Q: The target is an MmcQ-like protein from the Bacteroidota/Chlorobiota group: MNIEELREFCLSLKASEESFPFDDNILVFSVKGKMFCLVNITKYEFINIKCDPEEAVELREQYAEVTPGWHMNKKHWNSVQINGKISDKLLRKWIFNSYELVVKRLPKKVQEELF

The starting minibinder is: QTAIERLLDRAGDEGDEAHTMTLFAYDYLKDENKNRPQFDGILRIIERALLQGDYDAVAAYLAELVERIRAAR

The predicted pose of the binder on its target:
Amino acid sequence: MNIEELREFCLSLKASEESFPFDDNILVFSVKGKMFCLVNITKYEFINIKCDPEEAVELREQYAEVTPGWHMNKKHWNSVQINGKISDKLLRKWIFNSYELVVKRLPKKVQEELF
Amino acid sequence: QTAIERLLDRAGDEGDEAHTMTLFAYDYLKDENKNRPQFDGILRIIERALLQGDYDAVAAYLAELVERIRAAR
């Protein structure tokens, strides 16, 4: 998955937005101001995504490409390498799961406005 | 485990995404700019504000840090 495919998928999610809030390197995808995916576009080596804590541990055991979230809470965030070993289909599934976890934590009224 | 790492853990456990982005910004920008001593002073101010739980001050100083990094390019 290249950067244009990543951007296209993340921005296809309802109410998602992209920004560079820190510097020119870190692209952040957010929903209602809450990030669900980030990537260093200069290096373009891995993404950070939110994950269910039990699933996060299981994925790290199953995939060498999945590690504790870079500069993130290690229980709830994973880093996933974009080196071709993780399929685009699986990356999209995990990004969507991250988006859903973030949306689920929004106030119910806000969630209803989105869907 | 440092005090900042404990704050990262707590933010995720509580599900408060406002602090998740702030803590990432501090930890990432500190590491990315560790060899640029002109930022050491403001990074220390941000760290103290984080440890005191003063997130309004953290946000203000992080915004200033970002502007200074962009100006120094």
């Amino acid at each position: 998955m290249n950067i244009e495919e990543l951007r296209e998928f993340c921005l296809s999610l309802k109410a998602s937005e992209e920004s560079f809030p820190f510097d020119d390197n870190i692209l952040v995808f957010s929903v209602k101001g809450k990030m669900f995916c980030l990537v260093n576009i200069t290096k373009y080596e891995f993404i950070n995504i939110k994950c269910d804590p039990e699933e996060a541990v299981e994925l790290r055991e199953q995939y060498a490409e999945v590690t504790p979230g870079w500069h993130m809470n290690k229980k709830h965030w994973n880093s996933v390498q974009i080196n071709g070993k993780i399929s685009d289909k699986l990356l999209r599934k995990w990004i969507f799961n991250s988006y859903e976890l973030v949306v689920k934590r929004l106030p119910k009224k806000v969630q209803e406005e989105l869907f | 485990q440092t005090a900042i790492e404990r704050l990262l853990d707590r933010a995720g456990d509580e599900g408060d995404e406002a602090h998740t982005m702030t803590l990432f910004a501090y930890d990432y920008l500190k590491d990315e700019n560790k060899n640029r001593p002109q930022f050491d002073g403001i990074l220390r101010i941000i760290e103290r504000a984080l440890l005191q739980g003063d997130y309004d001050a953290v946000a203000a100083y992080l915004a200033e840090l970002v502007e200074r990094i962009r100006a120094a390019r």

A: All structures and binding effects here come from computation, not measurement.

Q: What do the binder substitutions E17->W and V66->T do together?

A: Predicted affinity decreases. Tryptophan still touches target K34 but loses glutamate's salt bridge to K50, while threonine puts a polar group near target F22. Either could be responsible.

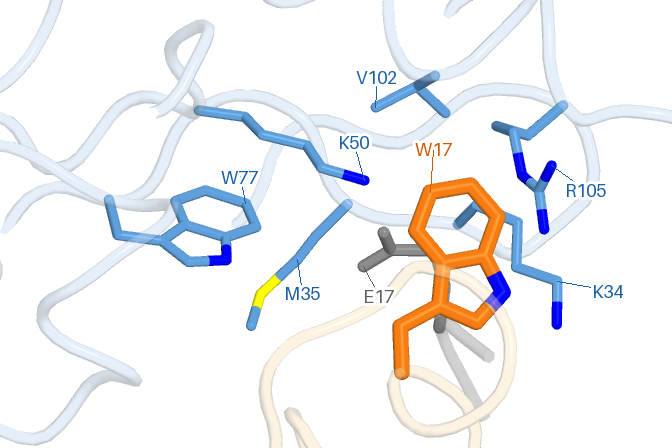
E17->W near target K34 and K50, with the old side chain gray, the new one orange and target residues blue. Only one of the repeated predictions is pictured each time, with dashes for its possible hydrogen bonds; a bond that most other predictions lack is treated as absent in the text.

Q: What about L8->M?

A: The modelled interface improves, and this becomes the template, the design that later rounds build on. In helix 1, leucine touches target M72 and makes a backbone hydrogen bond to N73. Flexible methionine trades that bond for broader packing across target H71, M72 and N73, which may explain the gain.

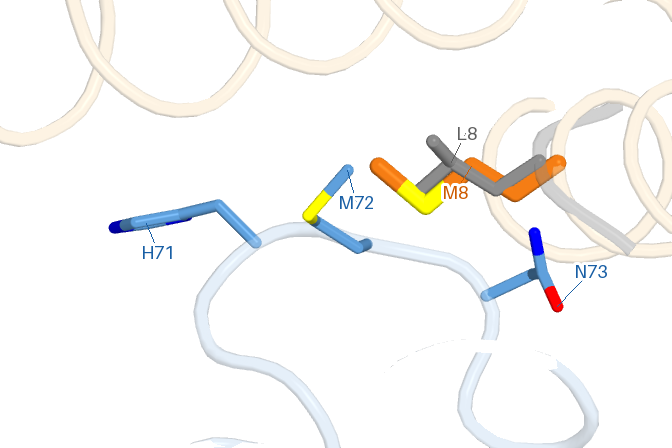
L8->M beside target H71, M72 and N73.

Q: And E17->R?

A: It is predicted to impair binding severely. A positive side chain replaces the partner of target K50, probably repelling that lysine. The binder shifts, its arginine settles against target F22, and its M8 leaves target M72 and N73.

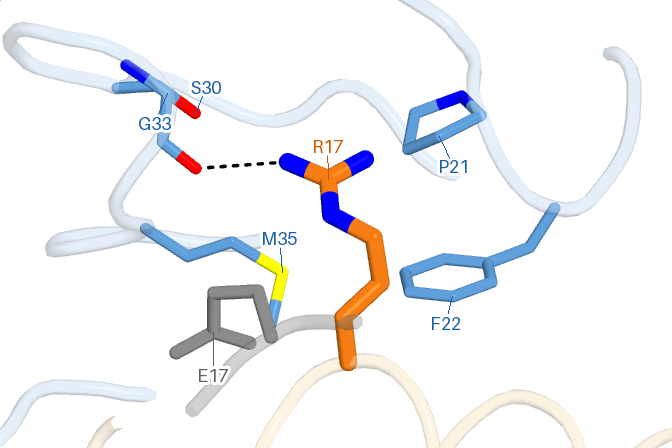
E17->R near target F22 and M35, with the old binder overlaid on the new pose.

Q: How does D13->N fare?

A: It is predicted to be harmless, without gain, so the template stays. Asparagine gives up the salt bridge to target K75, suggesting that this pairing adds little.

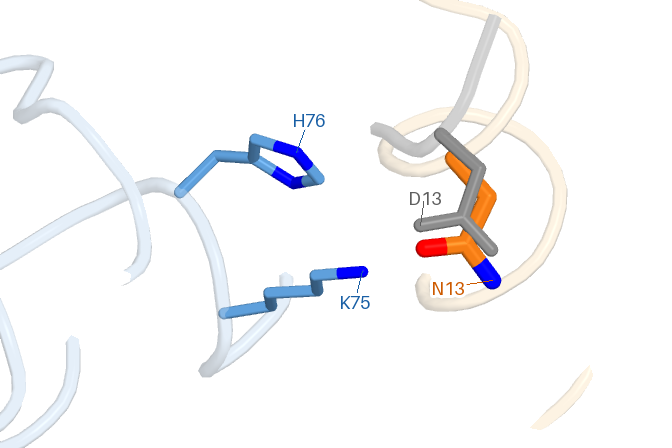
D13->N near target K75 and H76.

Q: What happens with F24->Y plus Y28->R?

A: Predicted affinity decreases sharply, and the binder cannot be placed reliably. In the template, both helix 2 rings lie against target I26, W70 and H71, with F24 also reaching target F22 and L38. Burying a hydroxyl or exchanging a ring for a charge could each spoil this largely nonpolar patch.

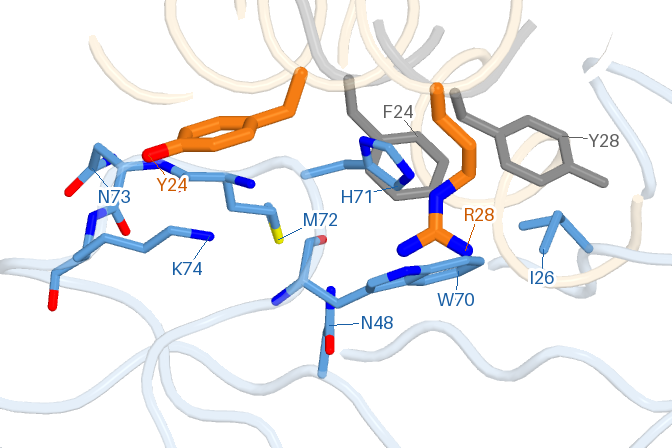
F24->Y and Y28->R overlaid on the template's pose, near target I26, W70 and H71.

Q: And E17->D with Y28->L?

A: The modelled interface deteriorates. The shorter aspartate bonds to the backbone of target M35 but loses the K50 salt bridge. Leucine keeps target W70 and H71 while giving up I26 and the hydrogen bond to D23. Their separate costs are unknown.

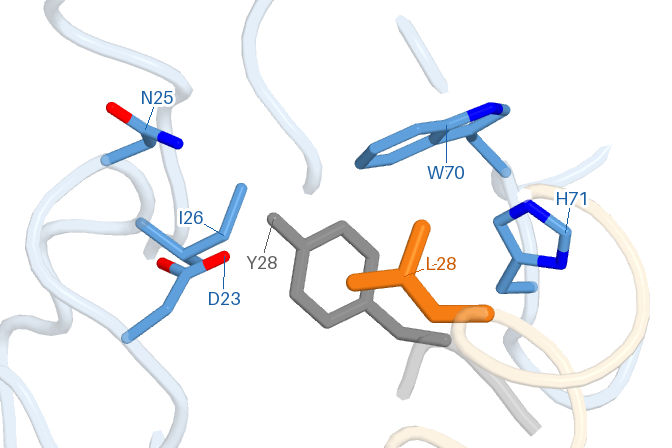
Y28->L near target D23, I26, W70 and H71.

Q: What comes of M8->I with M21->Q?

A: The pair is predicted to stabilize the complex, and both enter the template. Isoleucine touches only target M72, and glutamine keeps target F22 and M35 but leaves P21. Elsewhere, binder D9 and D13 gain hydrogen bonds to target N73, and binder G15 gains one to target R105. Helix 1 may sit better, though neither substitution can be credited alone.

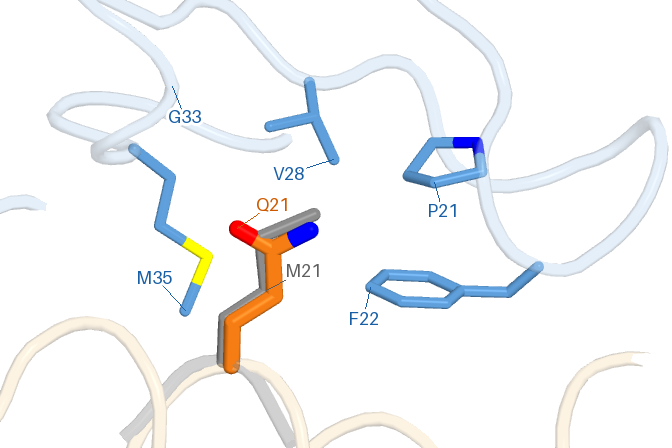
M21->Q beside target P21, F22 and M35.

Q: What does E32->D do?

A: It is predicted to be harmful. Glutamate only grazes target D23 and N25, whereas aspartate holds its negative charge close to D23, probably causing repulsion.

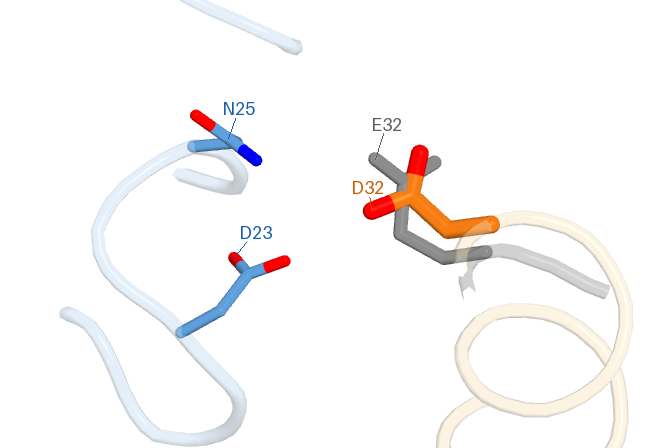
E32->D near target D23 and N25.

Q: And T2->S?

A: Predicted affinity is essentially unchanged, and the template keeps threonine. Neither residue makes lasting contact with the target from this N-terminal position.

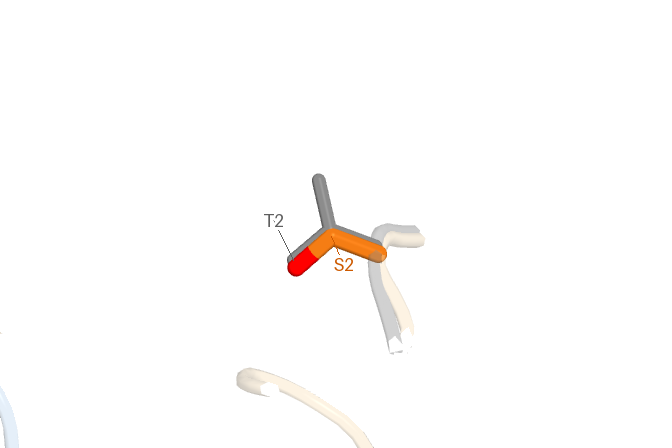
T2->S, with no target residue close enough to draw.

Q: How about I8->V with L29->A?

A: The modelled interface deteriorates greatly. Valine contacts target N73 instead of M72, and alanine loses leucine's contact with target F22, as does binder V66. Trimming two hydrophobic side chains probably leaves these surfaces poorly covered, though the round cannot divide the blame.

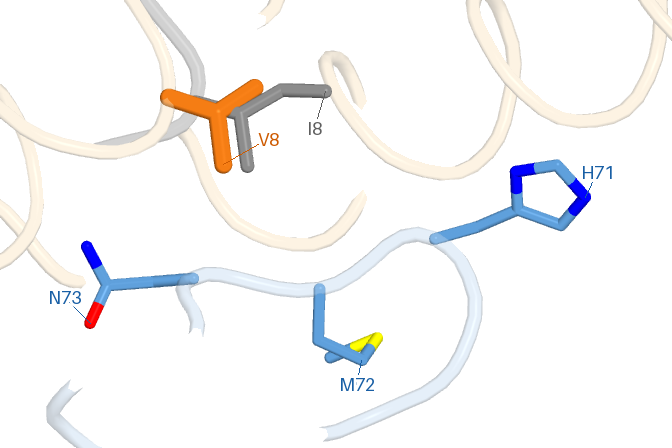
I8->V near target M72 and N73.

Q: What about I8->L alone?

A: Predicted affinity decreases. Leucine still touches target M72 and adds a backbone bond to N73, but binder D13 loses its own bond to that asparagine. Isoleucine's branching seems to suit this template better.

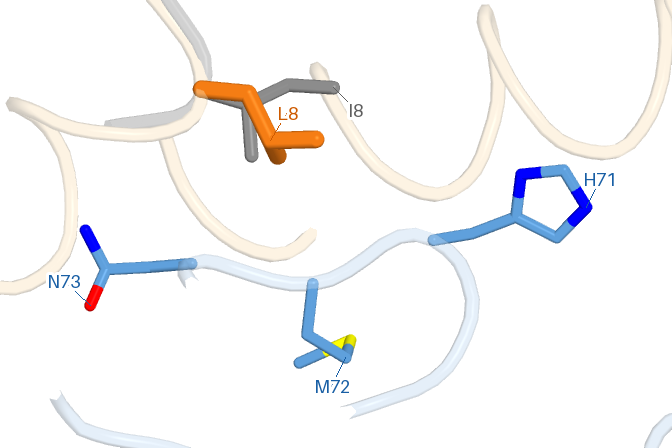
I8->L beside target M72 and N73.

Q: And G12->N?

A: It is predicted to destabilize the complex. Glycine scarcely meets target N73 and H76, while asparagine rests against N73. Binder D13 loses its hydrogen bond to target N73, and binder E14 and G15 lose theirs to target R105, suggesting that added bulk displaces this stretch.

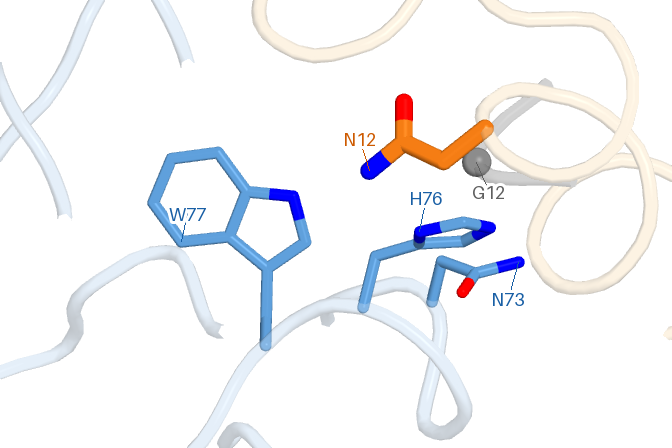
G12->N near target N73 and H76.

Q: What follows from D27->G?

A: Predicted affinity decreases steeply. Aspartate's hydrogen bond and packing with target H71 disappear. Binder Y28 also loses that histidine, and binder L29 leaves target F22. Glycine may additionally loosen helix 2.

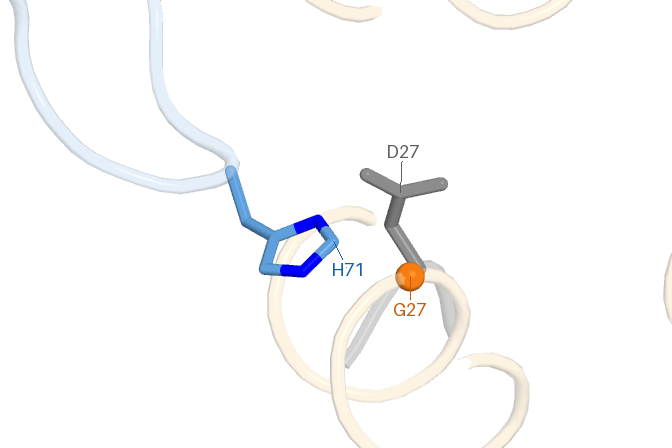
D27->G beside target H71.

Q: How does R73->K compare?

A: It is predicted to be neutral, so arginine stays. Either positive side chain at the binder's C-terminus forms a salt bridge with target D24.

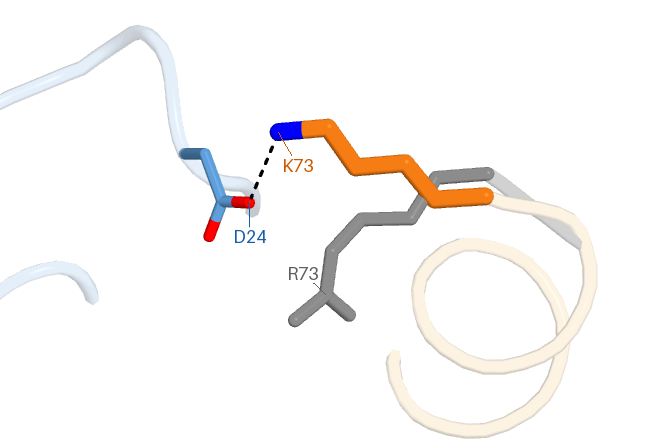
R73->K beside target D24.

Q: And Y28->K?

A: It is predicted to be very harmful, leaving no dependable binding geometry. Tyrosine hydrogen-bonds to target D23 and N25 while lying against I26, W70 and H71. Lysine could in principle pair with target D23, but apparently cannot stand in for the ring.

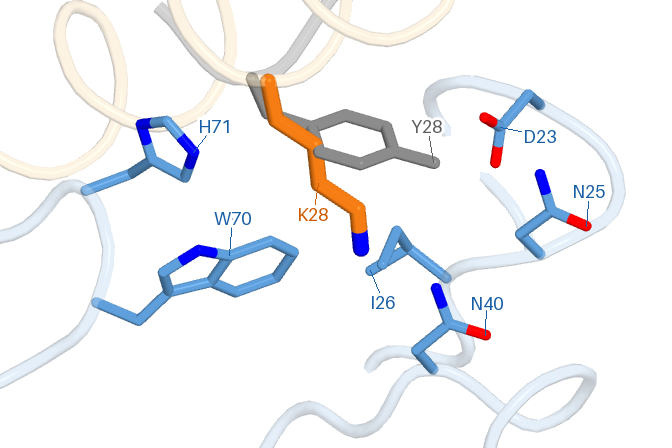
Y28->K overlaid on the template's pose, near target D23, I26 and W70.

Q: What does G12->D do?

A: It is predicted to impair binding. Unlike glycine, aspartate presses against target N73 and H76 and bonds to W77, but binder D13 and E14 lose their bonds to target N73 and R105, respectively. As with asparagine, a side chain here seems to disturb its neighbors.

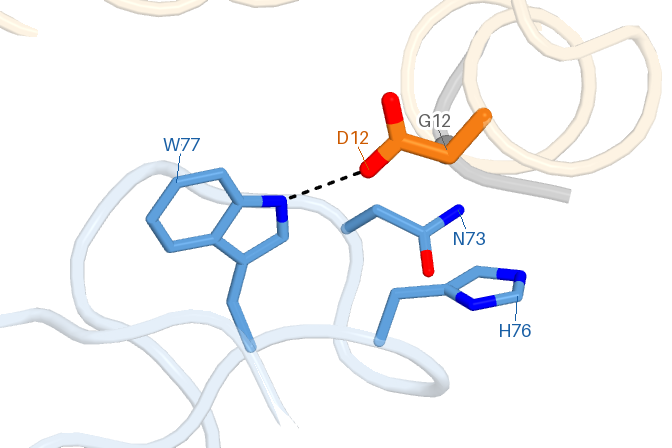
G12->D near target N73, H76 and W77.

Q: And A25->H?

A: Predicted affinity increases, and histidine joins the template. It keeps alanine's contact with target F22 and adds a hydrogen bond to that residue's backbone. Binder D9, E17 and Q21 also gain bonds to the target backbone at K74, M35 and G33, respectively. Together these may outweigh the lost bonds to target R105 and the lost salt bridge to target K50.

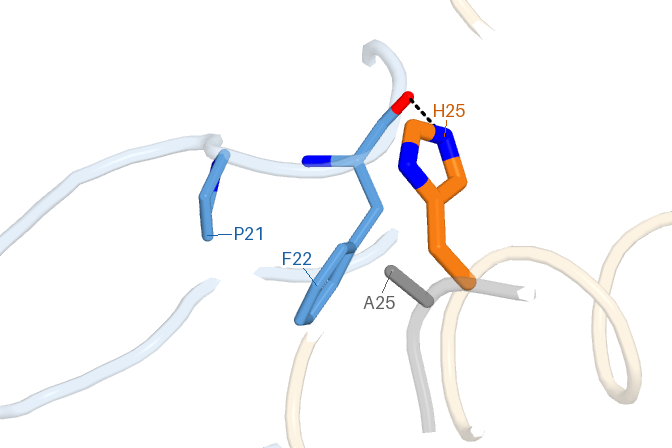
A25->H beside target P21 and F22.

Q: Which design is best overall?

A: The one differing from the start by L8->I, M21->Q and A25->H, with much higher predicted affinity and a confidently modelled interface: QTAIERLIDRAGDEGDEAHTQTLFHYDYLKDENKNRPQFDGILRIIERALLQGDYDAVAAYLAELVERIRAAR

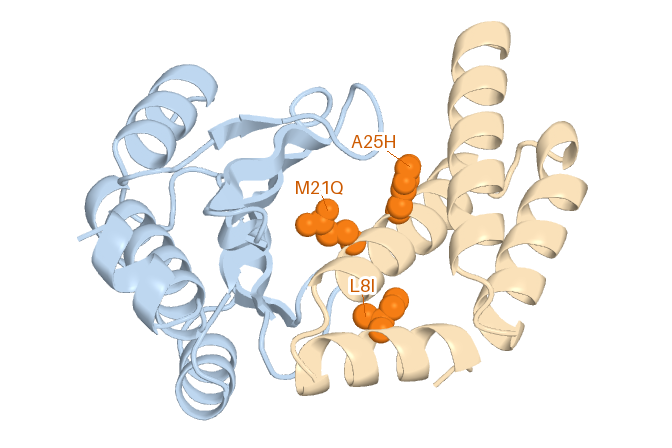
The final complex, with the target pale blue, the binder pale orange and side chains differing from the start as orange spheres.

Q: What does this target want from a binder?

A: The predictions favor an aromatic core on helix 2, with binder F24 and Y28 covering the target surface around F22, I26, W70 and H71. Around it they favor hydrogen bonds: binder Y28 to target D23 and N25, binder D27 to target H71, and binder H25 and perhaps Q21 to the target backbone. They also prefer isoleucine at binder position 8 against target M72, glycine at 12, and glutamate at 17 and 32.

They disfavor positive charge at binder positions 17 and 28, asparagine or aspartate at 12, glycine at 27, aspartate at 32, and shrinking 8 and 29 together. Binder positions 2, 13 and 73 appear to tolerate conservative substitutions.